Designing a minibinder for a bacterial plasmid stabilization protein

A phenylalanine stood out in this binding site, its aromatic ring projecting from a short strand beside two helices that carried a mixture of oily and charged side chains. It belonged to the target, a bacterial plasmid stabilization system protein.

The target had this sequence: MIVEFRKSFEKDLSKIKDETILQRIQKVIEEVENAENIGELSNIKKLKTDGDYYRIRVGDYRIGLKISDNIFVFIRALPRKDIYRYFP

The starting design was a helical minibinder of 91 residues: HLTEEELIREFREAVVEIIVETLRENYRENPNPSLSEQIEILQLIPLLISIARRKLRQVASSPEAQEALREAEEIMRALERMMDELRRLMQ

Computed backbone of the complex, before any changes:
């Protein structure tokens, strides 16, 4: 799968003060790159909003994504309490 | 639109900027970080470099681009070794 990153995602990462969460996010990026389809990814759910927006659970954080064909766009990395308020 | 040569130069500059800005911002916010806080900073830098590497890899494939990507990977591996050493000190 092709991965793309928005500046908002990179900015969100810089605010995370938890090494374990950062390490797990790095592993999620690798898993998405190596996956052949969405079904191979655990902890992913489609949001109820219009569009192809998804989230991946990472402990108390959520990664907000947009998925089109084989392109995964990483948009946000926010605490669980904030993801549905500020993403999409 | 940038040439591949310009993209490689911007990538190398971005790697340096990631290191400098991450250290500068984190030290400013916390001038005396604990060992676990130091590990957090060291985990963030390779993650951001890995993102920059992925961006270059998608738009450049020349031998020069591959060398730049390898240089950044070596930095990432060095930082990972430093994190492992710090984790041992916490035991």

The binder laid its second helix across the site, with Leu44, Leu47, Leu48 and Ile51 facing a patch that included the target's Phe5, Phe9, Leu13 and Leu22. Salt bridges and hydrogen bonds lay around that patch. Nothing here was measured: the structures were predicted, and each effect on binding was computed from a model's assessment of the interface. Every mutant was made from, and compared with, the best design up to that point, which I call the template.

The first substitution was L44Y, and its predicted effect was strongly negative. The binder's Leu44 had rested against the target's Leu13, Ser14 and Leu22. With tyrosine there, the binder could not be placed reliably on the target. A large ring with a polar tip was probably a poor match for this space.

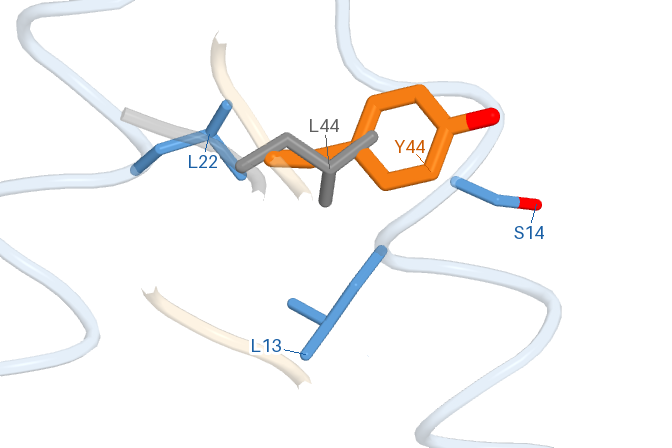
L44Y is shown beside the target's Leu13, Ser14 and Leu22, with the old side chain gray, the new one orange and target residues blue. Here and below, any dashes link polar atoms that lie close in one sampled model; some don't hold up in repeat predictions, and the text doesn't count them.

L47N also had a strongly negative predicted effect. One turn along the helix, Leu47 had lain against the target's Leu13, Leu22 and Gln26, and the mutant's position on the target was uncertain. Asparagine is close to leucine in size, but its amide needs hydrogen-bond partners, which the two target leucine side chains presumably left it without.

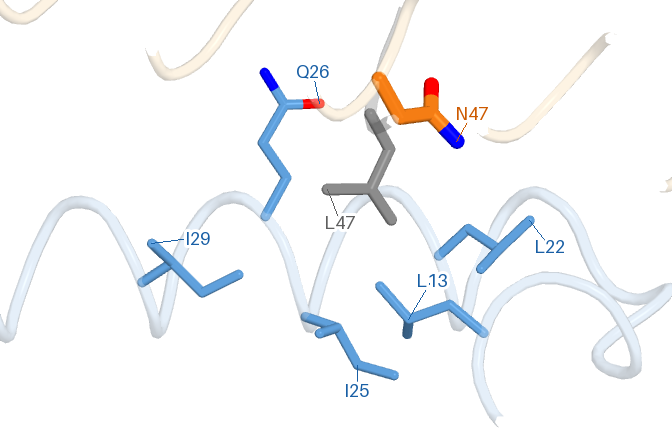
L47N is shown with the target's Leu13, Leu22, Ile25, Gln26 and Ile29.

For L44M, the predicted effect was negative. Methionine met the target's Ser14 and Lys17, giving up the packing on its Leu13 and Leu22. The hydrogen bond from binder Gln43 to target Gln26 disappeared too, as did the salt bridge from binder Arg57 to target Glu33. Being hydrophobic was apparently not enough when the side chain settled in a different place.

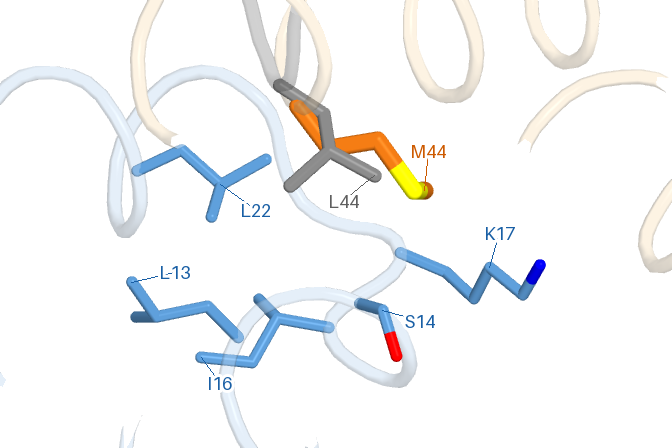
L44M appears among the target's Leu13, Ser14, Ile16, Lys17 and Leu22.

I51Y came out strongly negative in the prediction. The binder's Ile51 had nestled against the target's Phe5, Phe9 and Glu10. Aromatic neighbours can favor another ring, but only if there is room for it. Crowding was a plausible cause here, although no dependable complex emerged to show it.

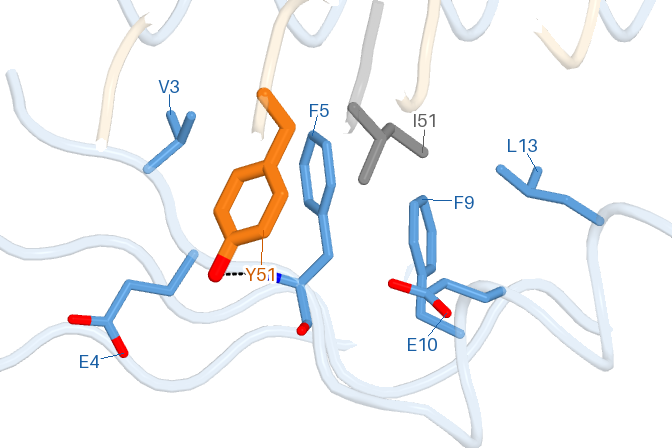
I51Y is drawn with target residues including Phe5, Phe9, Glu10 and Leu13.

The predicted effect of Q58W was negative. Gln58, far along the binder's second helix, had formed a hydrogen bond to the backbone of the target's Val3. Tryptophan replaced a slim amide with a bulky double ring, which may have fitted poorly against the strand, and the docking became uncertain.

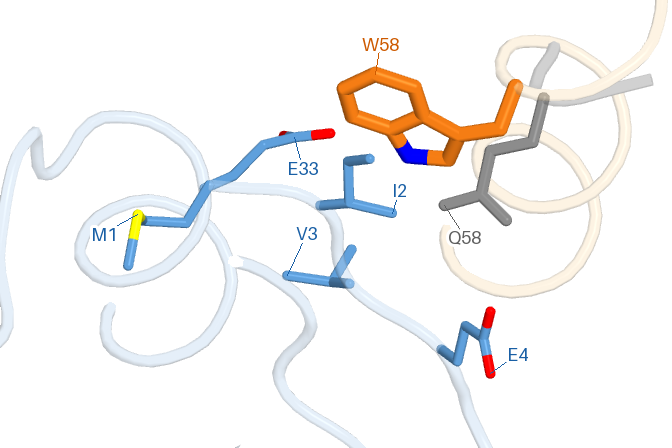
Q58W is shown near the target's Met1, Ile2, Val3, Glu4 and Glu33.

N26S was predicted to be neutral. Asn26, on the binder's first helix, had donated or accepted a hydrogen bond with the target's Lys17, whereas the shorter serine made no lasting contact. That bond seemed to contribute little, and the starting design remained the template.

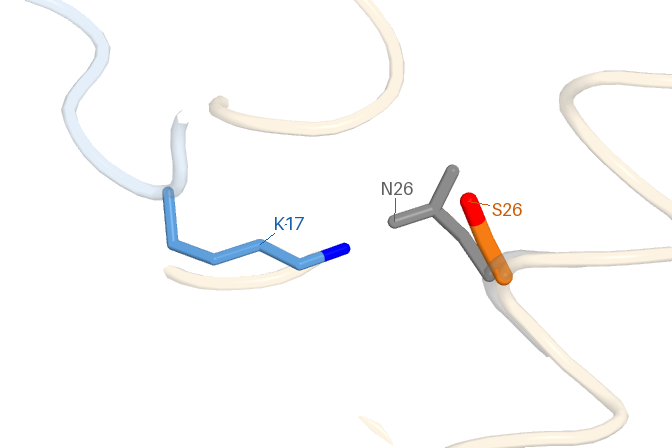
N26S appears with the target's Lys17.

With K55Y, the predicted effect was large and negative. The binder's Lys55 had formed a salt bridge with the target's Glu10, a pairing that uncharged tyrosine could not reproduce. The model found no convincing arrangement for this mutant, and either the missing charge or the added bulk could have been responsible.

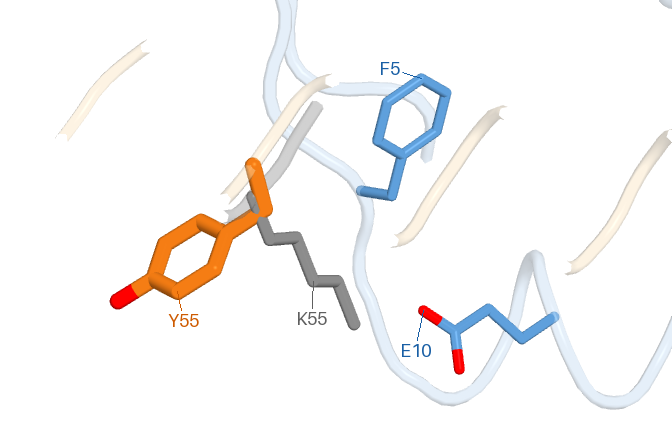
K55Y is drawn beside the target's Phe5 and Glu10.

R54Y had a negative predicted effect. The binder's Arg54 had done two jobs, lying against the target's Phe5, Ile29 and Glu33 while pairing its charge with that glutamate. Tyrosine could in principle supply packing but not the salt bridge, which may explain why the binder no longer had a well-defined position.

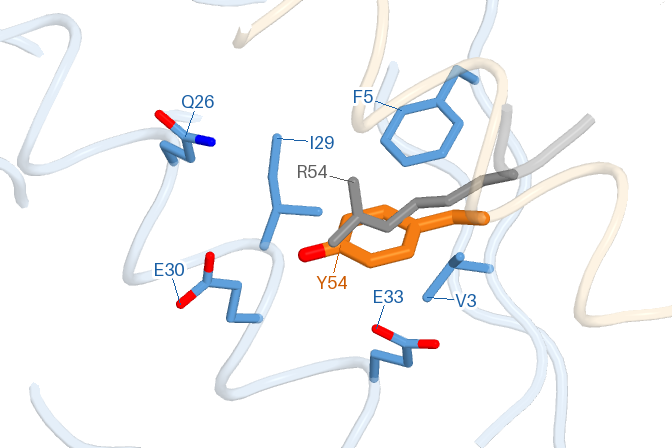
R54Y is shown with target residues including Phe5, Ile29 and Glu33.

For Q58N, the predicted effect was positive. Asparagine made a hydrogen bond to the backbone of the target's Val3, just as glutamine had, so the contact alone did not explain the gain. Perhaps an amide on a shorter arm lost less freedom on meeting the strand. This mutant became the template.

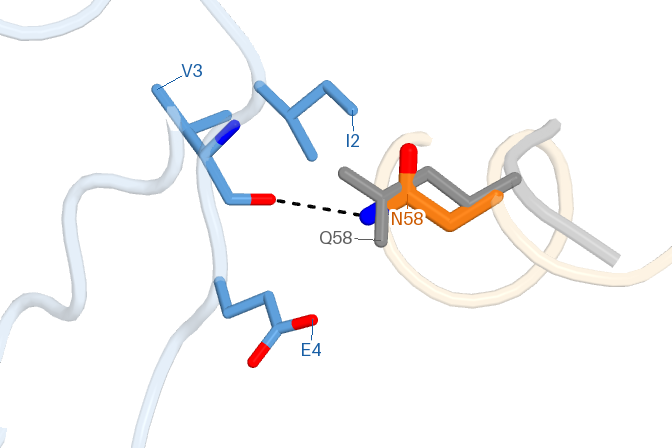
Q58N appears alongside the target's Ile2, Val3 and Glu4.

R87Q proved neutral in the prediction and was not kept. Arg87, on the binder's third helix, had formed a salt bridge with the target's Glu19, while glutamine only grazed the target's Gln23. This charge pair, away from the main binding helix, appeared dispensable.

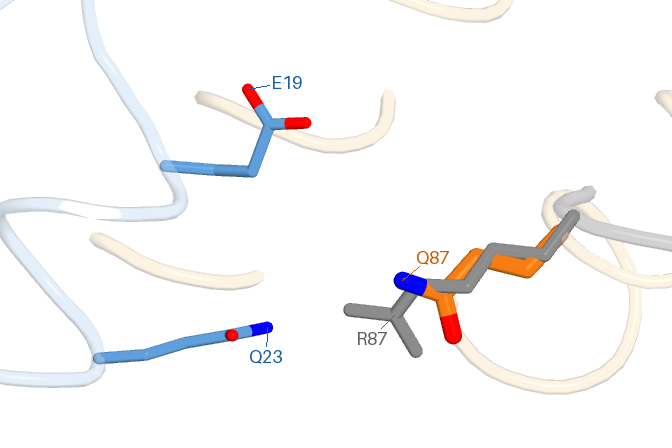
R87Q is drawn with the target's Glu19 and Gln23.

K55Y was then tried on the template carrying Asn58, and the predicted effect was again strongly negative. The substitution removed the charge that paired with the target's Glu10, and once more the complex was poorly defined. The gain one helical turn away evidently did not compensate.

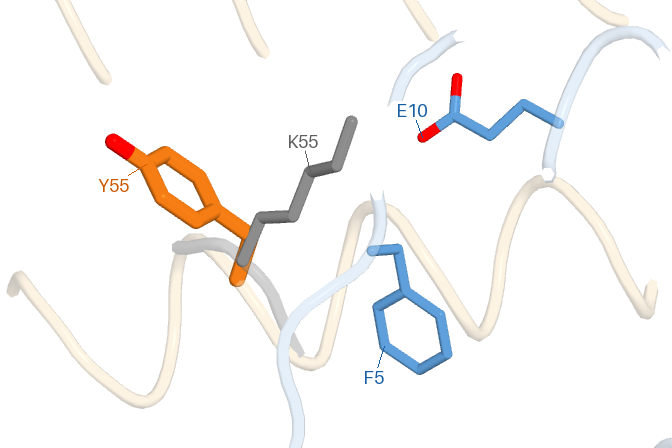
K55Y is again shown with the target's Phe5 and Glu10.

K55N likewise gave a strongly negative predicted effect. The small, neutral amide could not form a salt bridge with the target's Glu10, and the binder's placement was unreliable. Since a small replacement and a large one both fared badly, losing lysine's charge and reach seemed a better explanation than bulk alone.

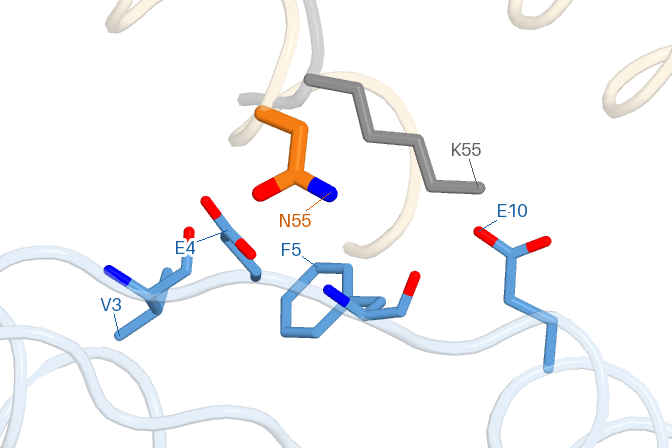
K55N appears near the target's Val3, Glu4, Phe5 and Glu10.

The prediction for R54N was strongly negative. Asparagine touched the target's Val3 and Phe5, but it left the target's Ile29 and offered Glu33 a hydrogen bond in place of a salt bridge. Elsewhere, binder Glu29 lost a salt bridge to target Lys17 that was present in this template, and binder Glu40 and Leu48 came away from target Glu19 and Leu13, respectively. Together with R54Y, this suggested that arginine's combination of length and charge helped seat the whole helix.

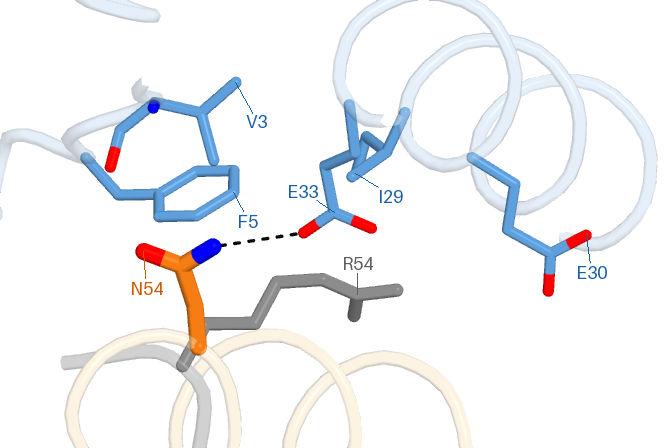
R54N is shown among the target's Val3, Phe5, Ile29, Glu30 and Glu33.

L44T produced a negative predicted effect. Where leucine had packed against the target's Leu13, Ser14 and Leu22, the shorter, more polar threonine merely brushed them and the nearby Ile16. Binder Glu29 and Glu40 also lost their contacts with target Lys17, and binder Ile39 parted from target Glu19. With tyrosine, methionine and threonine all falling short, leucine's particular size and shape seemed to matter.

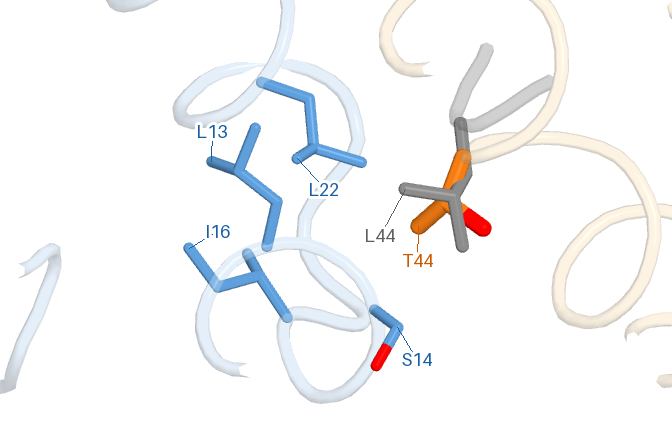
L44T is drawn with the target's Leu13, Ser14, Ile16 and Leu22.

With E40S, the predicted effect was positive. Glu40, early in the binder's second helix, had leaned on the target's Lys17 and Glu19. Serine stayed against Glu19 and made hydrogen bonds to the backbone of both residues. Its short hydroxyl side chain probably suited the main chain there, and removing a negative charge beside a target glutamate may also have helped. Ser40 joined Asn58 in the template.

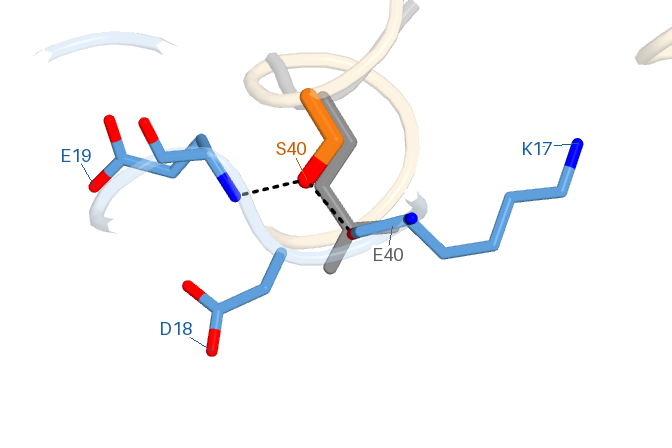
E40S appears beside the target's Lys17, Asp18 and Glu19.

Q66E had a neutral predicted effect. At this position on the binder's third helix, neither glutamine nor glutamate made consistent contact with the target, so the new charge presumably had little to act on. The template stayed as it was.

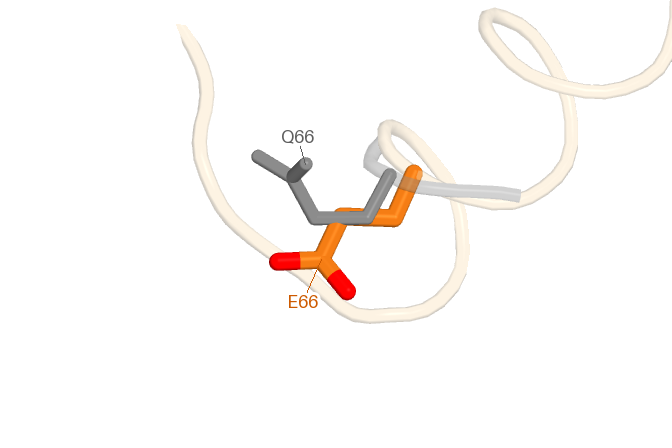
Q66E is shown with no target residue close enough to be drawn.

For P46N, the predicted effect was strongly positive. Pro46 had made no regular contact with the target, and asparagine only skimmed the target's Gln26, too little to account for so large a change. Proline lacks the backbone hydrogen that a helix uses for bonding, so replacing it may have steadied the second helix close to Leu44 and Leu47. The substitution was carried forward with Ser40 and Asn58.

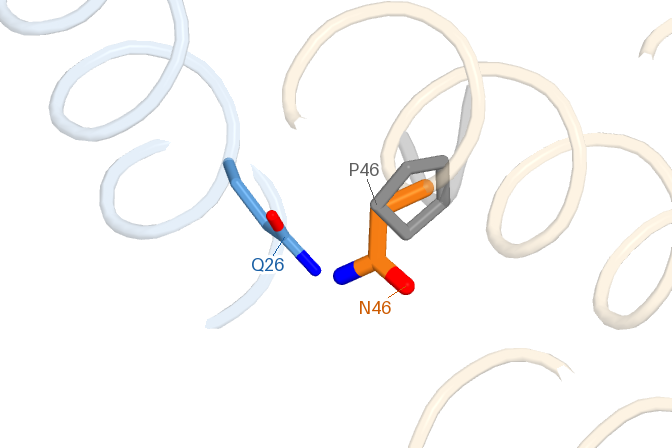
P46N is drawn next to the target's Gln26.

I39M came out neutral in the prediction and was not adopted. Methionine rested on the target's Glu19 as isoleucine had, but the binder's neighbouring Ser40 lost its hydrogen bonds to the backbone of target Lys17 and Glu19. That they went at so little cost suggested that the benefit of E40S had not depended on those bonds alone.

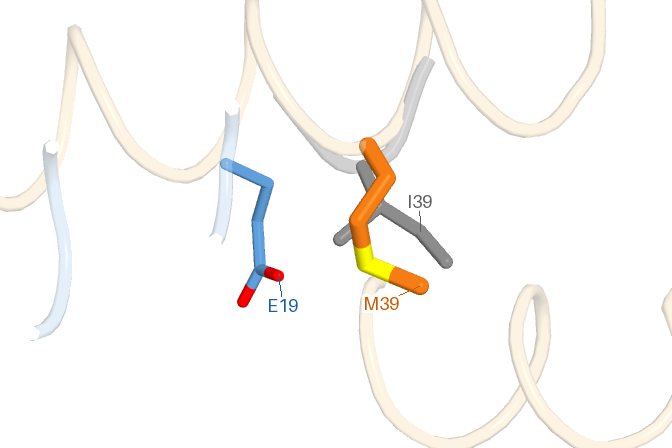
I39M is shown with the target's Glu19.

The best design overall combined E40S, P46N and Q58N. Its predicted binding was far better than that of the starting design, and its interface was modelled with confidence.

Its sequence was: HLTEEELIREFREAVVEIIVETLRENYRENPNPSLSEQISILQLINLLISIARRKLRNVASSPEAQEALREAEEIMRALERMMDELRRLMQ

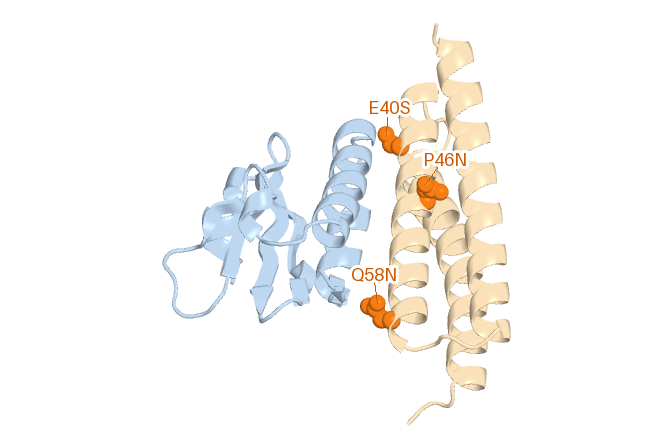
The whole final complex is shown with the target pale blue, the binder pale orange and the side chains that differ from the start as orange spheres.

What, then, did this target want from a binder? The predictions favored a helix with branched hydrophobic side chains at its centre: Leu44 and Leu47 against the target's Leu13 and Leu22, and Ile51 against its Phe5 and Phe9. Beside these they favored long, positively charged side chains, with binder Arg54 reaching target Glu33 and binder Lys55 reaching target Glu10. Toward the ends, compact polar residues did best, Ser40 by the backbone of the target's Lys17 and Glu19, and Asn58 by that of its Val3. Binder positions 26, 39, 66 and 87 each tolerated the one substitution tried.

The predictions argued against aromatic replacements at binder positions 44, 51, 54, 55 and 58, against polar residues in place of Leu44 or Leu47, and against losing the charge at 54 or 55. Even methionine was a poor substitute for Leu44. They also favored doing without the glutamate at position 40, next to an acidic target residue, and without the proline in the middle of the binding helix.